The starting design was a 121-residue nanobody directed at a type II toxin-antitoxin system RelE/ParE family toxin from Parabacteroides, possibly a single domain of that protein.

Target sequence: MAVNVFNAMVDAADRLALFPQMGEVVDLLSGRMKCYRSLIEGNYKIIYYEENNIVNIALIWDCRQNPLRLLDKLK

Starting design: QVQLVESGGRLVQTGGSLRLSCAASGDTFRIRMMGWFRQAPGKEREFVAAILSRRDTTYYADSVAGRFTISRDNAKNTVALQMNSLKPEDTAIYYCAAAKLLRGFVYRLYWGQGTQVTVSS

A model of the two together, with the target as the first chain:
Amino acid sequence: MAVNVFNAMVDAADRLALFPQMGEVVDLLSGRMKCYRSLIEGNYKIIYYEENNIVNIALIWDCRQNPLRLLDKLK
Amino acid sequence: QVQLVESGGRLVQTGGSLRLSCAASGDTFRIRMMGWFRQAPGKEREFVAAILSRRDTTYYADSVAGRFTISRDNAKNTVALQMNSLKPEDTAIYYCAAAKLLRGFVYRLYWGQGTQVTVSS
């Protein structure tokens, strides 16, 4: 992974942590115990949720990979 | 724990300028992002501006872009918000916020007490 891609992913995660409502609610996960949201940074989709001032990045997914297994990686 | 203390809020006239400051103290290790939000009476709290700790990258809400500038003193864990060309709609309580990386991919949010900015016509 190129240094610029890594830095972009870390910057996106750090930015997201202050503004957790920035991503869209993930309707496919709406029946789960957590309200998951997602946003896209470059070629990466970041799946996360926030509760009680704690922001949890559940998954950083490379959109160039097979999307069929995305749901299996989330609880 | 992290304490955030805002200062600088006051009454100013339309077209005026104001500088807010926020100092972080306590366990400030791994603060990854600091920024400003604001809330007018009866409205939801909204994002204003933020700055990354790892680099000088800044972010602004569309409503303030070009008028507000956020800056950071890395050595002091202090962020400032320079607010120019102020408008009545900028009237709000301004809150400092920080995101601290706890471990892995988990962040804790911290909020200051707020400082009132009032822009009169």

All structures and outcomes described here were computed predictions, not laboratory measurements. Residues are numbered sequentially along each chain, without an antibody numbering scheme.

The nanobody sat across a target helix and a neighbouring strand. On the helix, target Asp11 formed salt bridges with binder Arg54 and Arg55, and target Asp14 formed one with binder Arg32. At the end of the helix, target Leu18 and Phe19 met a hydrophobic binder surface that included Met33, Phe37, Phe47 and Ala99. CDR3 ran along the strand, where binder Phe105, Tyr107 and Leu109 made backbone hydrogen bonds with target Ile57, Val55 and the adjoining loop residue Asn53, respectively.

## Trial 1: S53A

With S53A, the binder was predicted to bind about as strongly as the starting design, which remained the current lead. Neither serine nor alanine at this CDR2 position made a lasting target contact, suggesting that the hydroxyl contributed little.

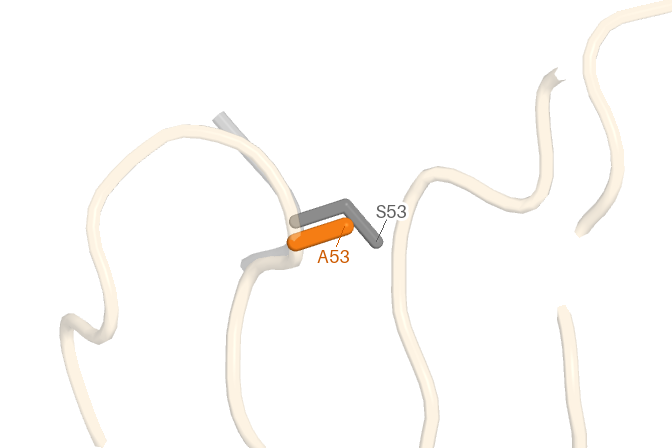
Close-up of S53A, with the old side chain gray and the new one orange; target residues, blue in other close-ups, are too distant to appear. The close-ups each come from a single predicted structure, whose polar contacts are dashed; a bond that most other predictions lack is treated as absent in the text.

## Trial 2: G35V

The G35V variant was predicted to engage the target far less strongly than the current lead. Gly35 in CDR1 had only grazed target Leu18, and the variant could not be placed reliably. A branched side chain probably had no room where glycine had carried only a hydrogen.

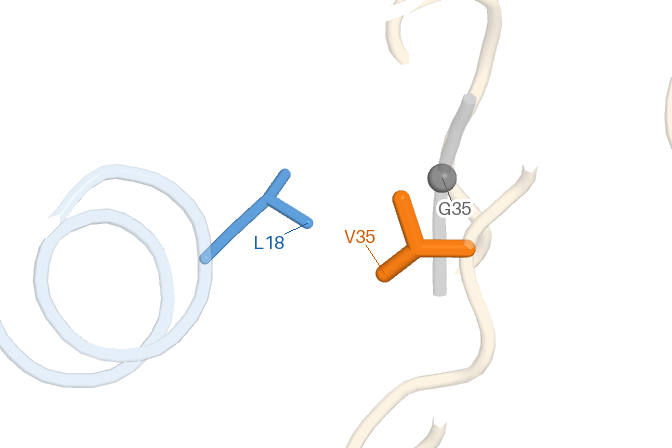
G35V beside target Leu18.

## Trial 3: Y107K

For Y107K, the result was a large loss in predicted binding. Tyr107 in CDR3 had lain against target Ala13, Asp14 and Ala17 and hydrogen-bonded to Asp14, while its backbone paired with Val55. No dependable binding mode emerged with lysine, whose flexible, charged chain was presumably a poor substitute for a flat ring against the alanines.

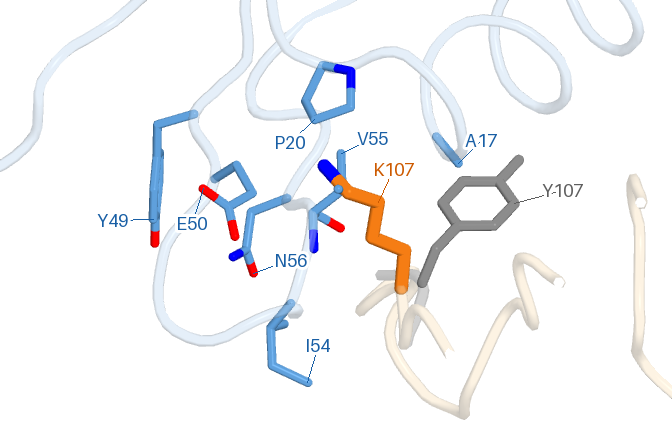
Y107K laid onto the earlier design's pose, with target residues including Ala17, Glu50 and Val55.

## Trial 4: R32Y+R54T

R32Y+R54T was predicted to be a far worse binder than the current lead. Arg32 in CDR1 had paired with target Asp14, while Arg54 in CDR2 had paired with target Asp11, hydrogen-bonded to Asn7 and touched Val10. The variant's position was uncertain. Removing positive charge opposite the acidic helix was a plausible cause, although the edits were not separated.

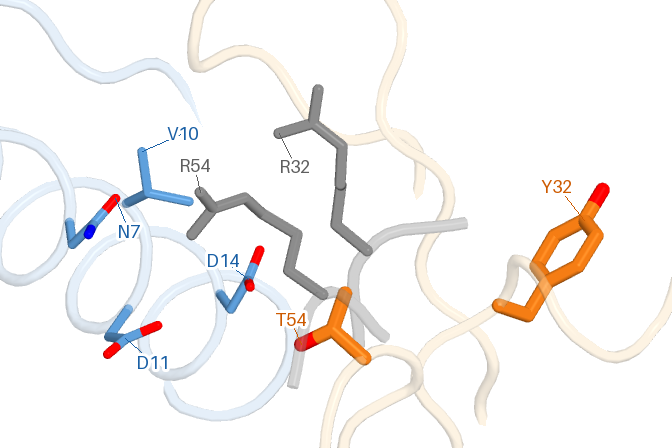
R32Y+R54T with target Asn7, Val10, Asp11 and Asp14.

## Trial 5: R32L

With R32L, the binder was expected to bind more weakly than the current lead. Leucine could not reproduce the salt bridge from binder Arg32 to target Asp14, and no well-defined complex resulted. A hydrocarbon side chain appeared ill suited to facing that carboxylate.

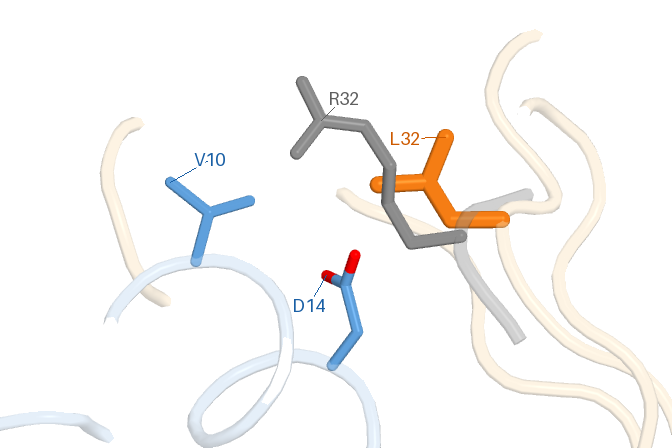
R32L with target Val10 and Asp14.

## Trial 6: M33Q+V106Q

The M33Q+V106Q variant was predicted to engage the target about as strongly as the current lead and was not kept. Met33 in CDR1 had rested against target Arg15 and Leu18; glutamine retained the Leu18 contact and hydrogen-bonded to the backbone of Asp14 and Arg15. In CDR3, Val106 had only brushed the target strand, whereas glutamine lay against Ile54 and Asn56 and hydrogen-bonded to the latter.

Elsewhere, binder Leu52 gained packing on target Arg15, and binder Arg55 lost packing on target Asp11. The new hydrogen bonds may only have repaid the cost of taking polar groups out of water.

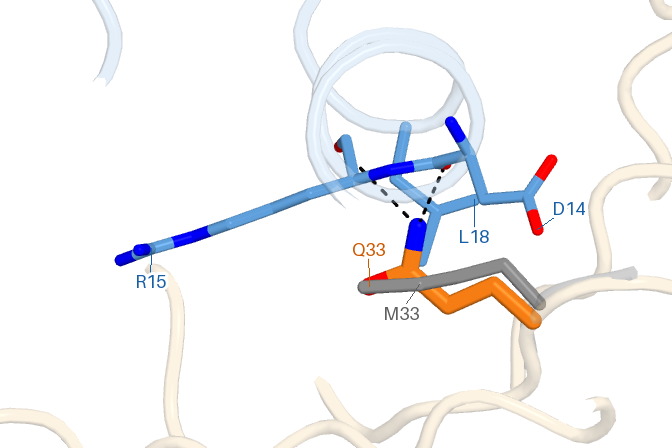
M33Q with target Asp14, Arg15 and Leu18.

## Trial 7: L109F

Predicted binding fell sharply with L109F. Leu109 in CDR3 had fitted among target Leu18, Pro20, Asn53 and Val55, with a backbone hydrogen bond to Asn53. The variant had no reliable placement, possibly because the larger, rigid ring did not fit this niche between helix and strand.

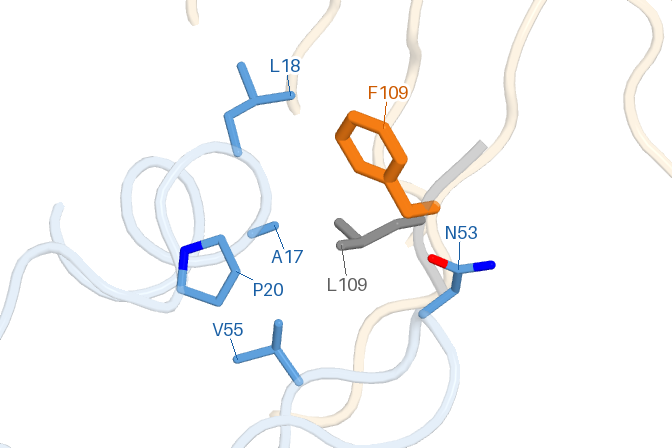
L109F with target Ala17, Leu18, Pro20, Asn53 and Val55.

## Trial 8: R55G+R108E

The prediction marked R55G+R108E as a worse binder than the current lead. Arg55 in CDR2 had touched target Asn7 and formed a salt bridge with Asp11, and Arg108 in CDR3 had leaned on target Ile54. The new complex was too uncertain to interpret. Added flexibility from glycine, the charge reversal or both could have been responsible.

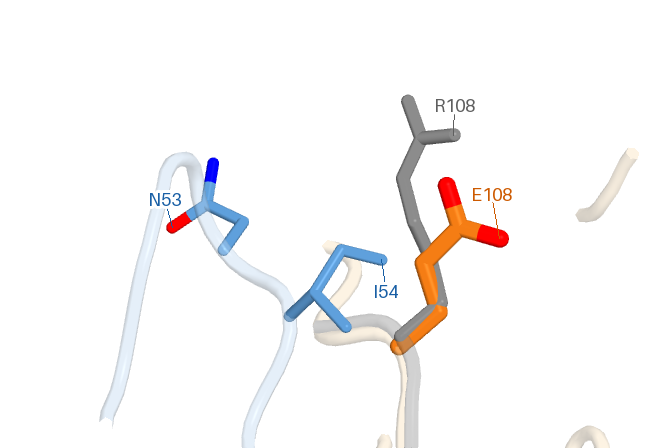
R108E with target Asn53 and Ile54.

## Trial 9: Y107V

With Y107V, the binder was predicted to bind far more weakly than the current lead. No trustworthy arrangement was found. Valine generally suits strands, but it lacks a hydroxyl for target Asp14 and was probably too short to cover Ala13 and Ala17 as tyrosine had.

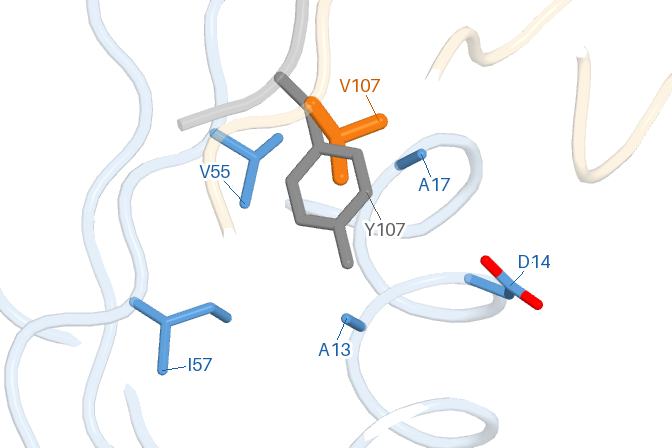
Y107V with target Ala13, Asp14, Ala17, Val55 and Ile57.

## Trial 10: R55S

As modelled, the R55S variant engaged the target about as strongly as the current lead, which was retained. Serine gave up the arginine's contacts with target Asn7 and Asp11 and formed no stable replacements. That salt bridge therefore appeared dispensable, perhaps because binder Arg54 also paired with the same aspartate.

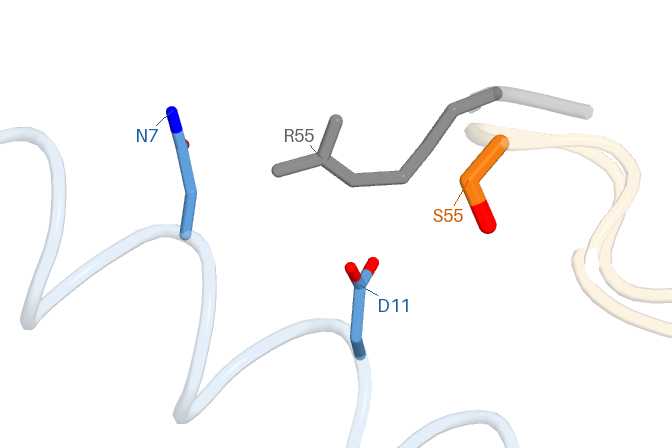
R55S with target Asn7 and Asp11.

## Trial 11: R55Q

For R55Q, predicted binding was on a par with the current lead, and the edit was not kept. Glutamine made no persistent target contact. Binder Arg54 exchanged its hydrogen bond to target Asn7 for packing and lost touch with Val10. This tolerance suggested that the loss in trial 8 arose from glycine or R108E more than from the absence of Arg55.

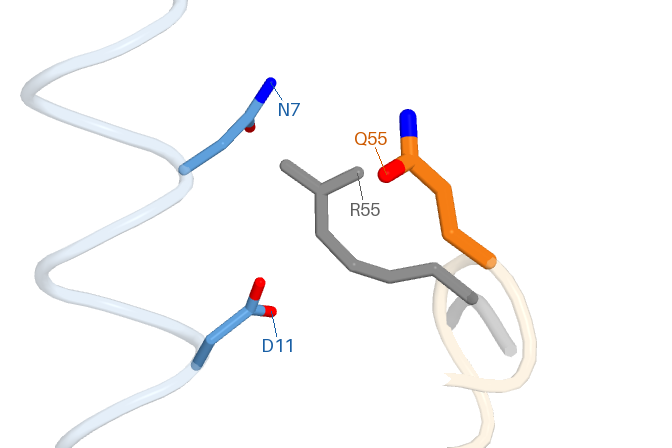
R55Q with target Asn7 and Asp11.

## Trial 12: L102G

L102G was predicted to be a better binder and became the current lead. Leu102 in CDR3 had only skimmed target Ile54, and glycine made no consistent contact. Binder Tyr107 gained packing on target Ile57, while binder Leu52 and Leu109 lost packing on target Asp14 and Val55, respectively. These shifts did not clearly explain the gain; glycine may have let the loop settle more easily.

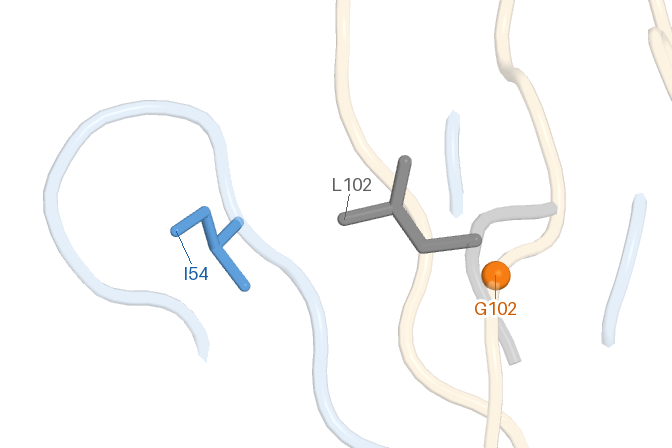
L102G beside target Ile54.

## Trial 13: R32K

With R32K added to the L102G design, the binder was expected to bind far more weakly. The arginine had both lain against target Asp14 and paired with its charge, whereas the lysine variant could not be positioned with confidence. Charge alone thus seemed insufficient, and arginine's reach or its flat, hydrogen-bonding guanidinium group probably mattered.

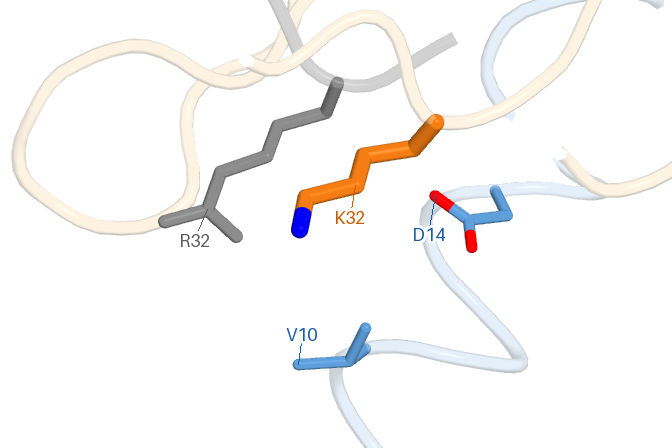
R32K with target Val10 and Asp14.

## Trial 14: A99I+G104L

The A99I+G104L variant was predicted to engage the target much less strongly than the current lead. In CDR3, Ala99 had sat against target Ala17 and Leu18, and Gly104 had lightly touched target Ile57. No clear binding mode remained. Isoleucine may have crowded the helix, or leucine may have distorted the loop, but neither edit was tried alone.

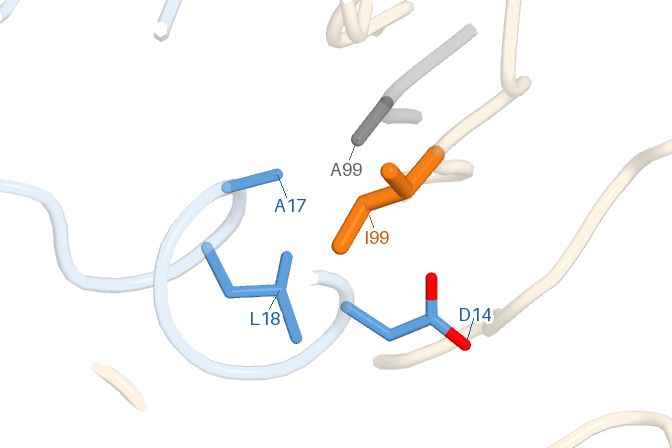
A99I with target Asp14, Ala17 and Leu18.

## Trial 15: M33W+R108W

For M33W+R108W, the result was a large loss in computed binding. Binder Met33 had contacted target Arg15 and Leu18, and binder Arg108 had contacted target Ile54. With tryptophan at both positions, the complex was poorly defined. Excess bulk was a likely cause, though it could not be assigned to either site.

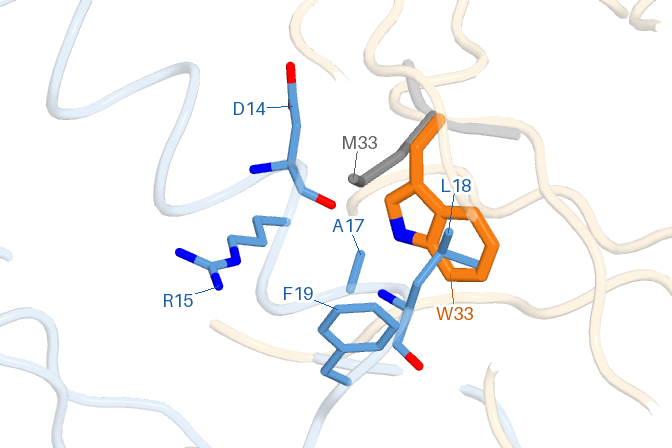
M33W laid onto the earlier design's pose, with target Asp14, Arg15, Ala17, Leu18 and Phe19.

## Trial 16: R32H

R32H was predicted to be a far worse binder than the current lead. The variant had no dependable placement. Histidine is shorter than arginine and mostly uncharged at neutral pH, so it probably could not maintain the salt bridge to target Asp14.

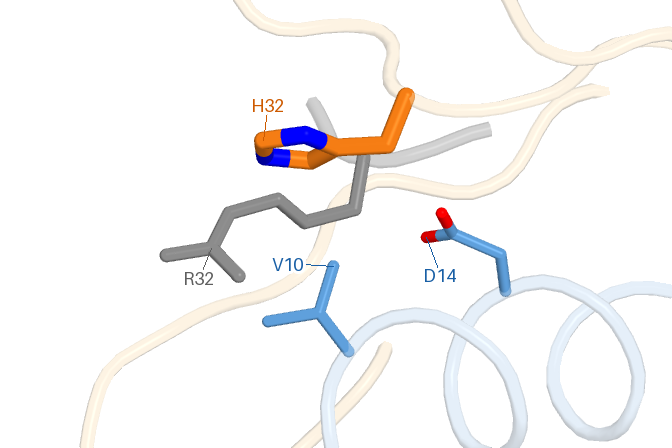
R32H with target Val10 and Asp14.

## Trial 17: Y107T

With Y107T, the binder was modelled as binding far more weakly than the current lead. Binder Tyr107 had covered target Ala13, Asp14, Ala17 and Ile57, hydrogen-bonding to both the side chain and backbone of Asp14. Threonine left the complex unresolved. Its hydroxyl lies close to the main chain and presumably could not reach the same partners.

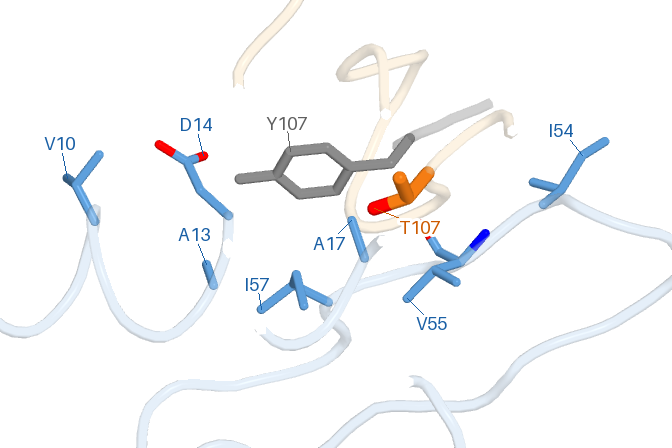
Y107T laid onto the earlier design's pose, with target residues including Ala13, Asp14, Ala17 and Ile57.

## Trial 18: L52R+F105L

The L52R+F105L variant was predicted to engage the target far more strongly and became the current lead. Leu52 in CDR2 had simply rested against target Asp11. Arginine kept that contact, hydrogen-bonded to the Asp11 backbone and formed salt bridges with both Asp11 and Asp14. In CDR3, Leu105 preserved the packing and backbone hydrogen bond that phenylalanine had made with target Ile57.

Binder Leu109 regained packing on target Pro20, while binder Arg54 lost its contacts with target Asn7, Val10 and Asp11. A positive charge between the aspartates offered a plausible explanation for the gain, but neither edit was isolated, and the smaller leucine may also have fitted better.

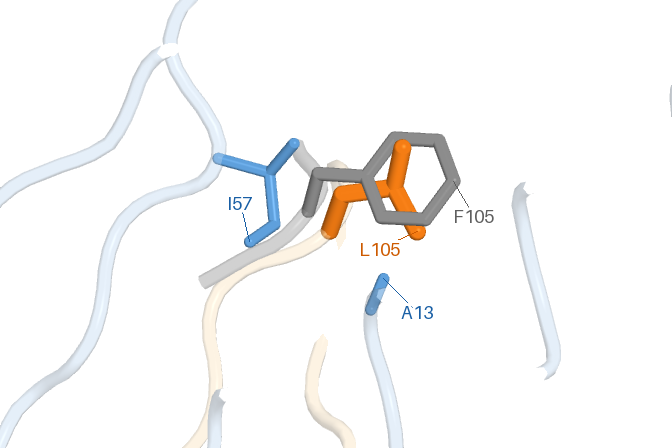
F105L with target Ala13 and Ile57.

## Trial 19: Y107L

Y107L produced a large loss in predicted binding relative to the current lead. The variant could not be reliably placed. Leucine offered hydrophobic surface but neither the ring that had covered target Ala13 and Ala17 nor a hydroxyl for Asp14, suggesting that hydrophobicity alone was inadequate.

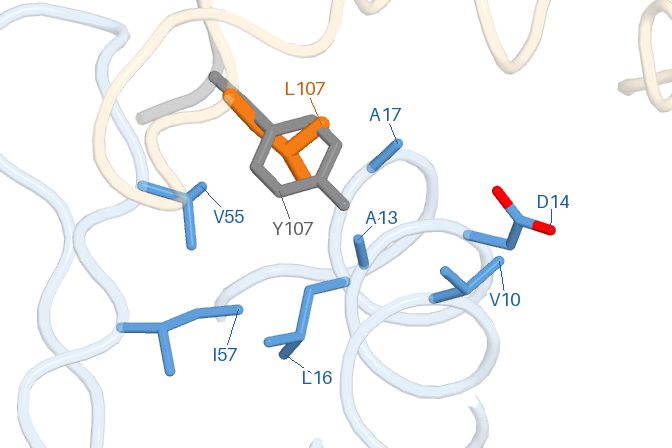
Y107L with target residues including Ala13, Asp14, Ala17, Val55 and Ile57.

## The final design and the target's preferences

The best design carried L52R+L102G+F105L. It was predicted to bind far more strongly than the starting design, with moderate confidence in the modelled interface.

Final design: QVQLVESGGRLVQTGGSLRLSCAASGDTFRIRMMGWFRQAPGKEREFVAAIRSRRDTTYYADSVAGRFTISRDNAKNTVALQMNSLKPEDTAIYYCAAAKLGRGLVYRLYWGQGTQVTVSS

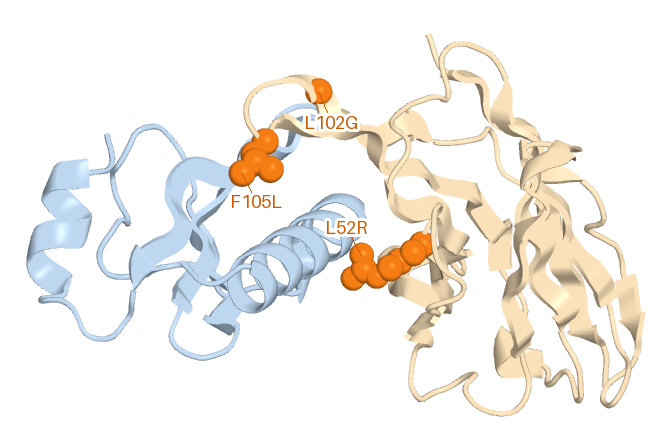
The whole final complex, with the target pale blue, the binder pale orange and side chains that differ from the start shown as orange spheres.

The predictions favored arginines facing the acidic side of the target helix. Binder Arg32 paired with target Asp14, and leucine, histidine and even lysine were poor replacements. Binder Arg52, introduced together with Leu105, reached both target Asp11 and Asp14. Not every salt bridge mattered equally, since binder Arg55 could become serine or glutamine with little predicted effect.

Along the target strand, the favored design paired its backbone through binder positions 105, 107 and 109. Position 105 accommodated phenylalanine or leucine against target Ile57, whereas position 109 preferred leucine to phenylalanine. Position 107 favored tyrosine, whose ring and hydroxyl supplied packing and hydrogen bonds together, over lysine, valine, threonine and leucine; no other aromatic residue was tried. Glycine was preferred to leucine at binder position 102, despite making no lasting contact.

Around target Leu18 and Phe19, the best design retained a hydrophobic binder surface, including the unvaried Phe37 and Phe47, with small residues at positions 35 and 99. The predictions argued against added bulk at binder positions 35 and 109 and, less certainly because those edits came in pairs, at 33, 99, 104 and 108.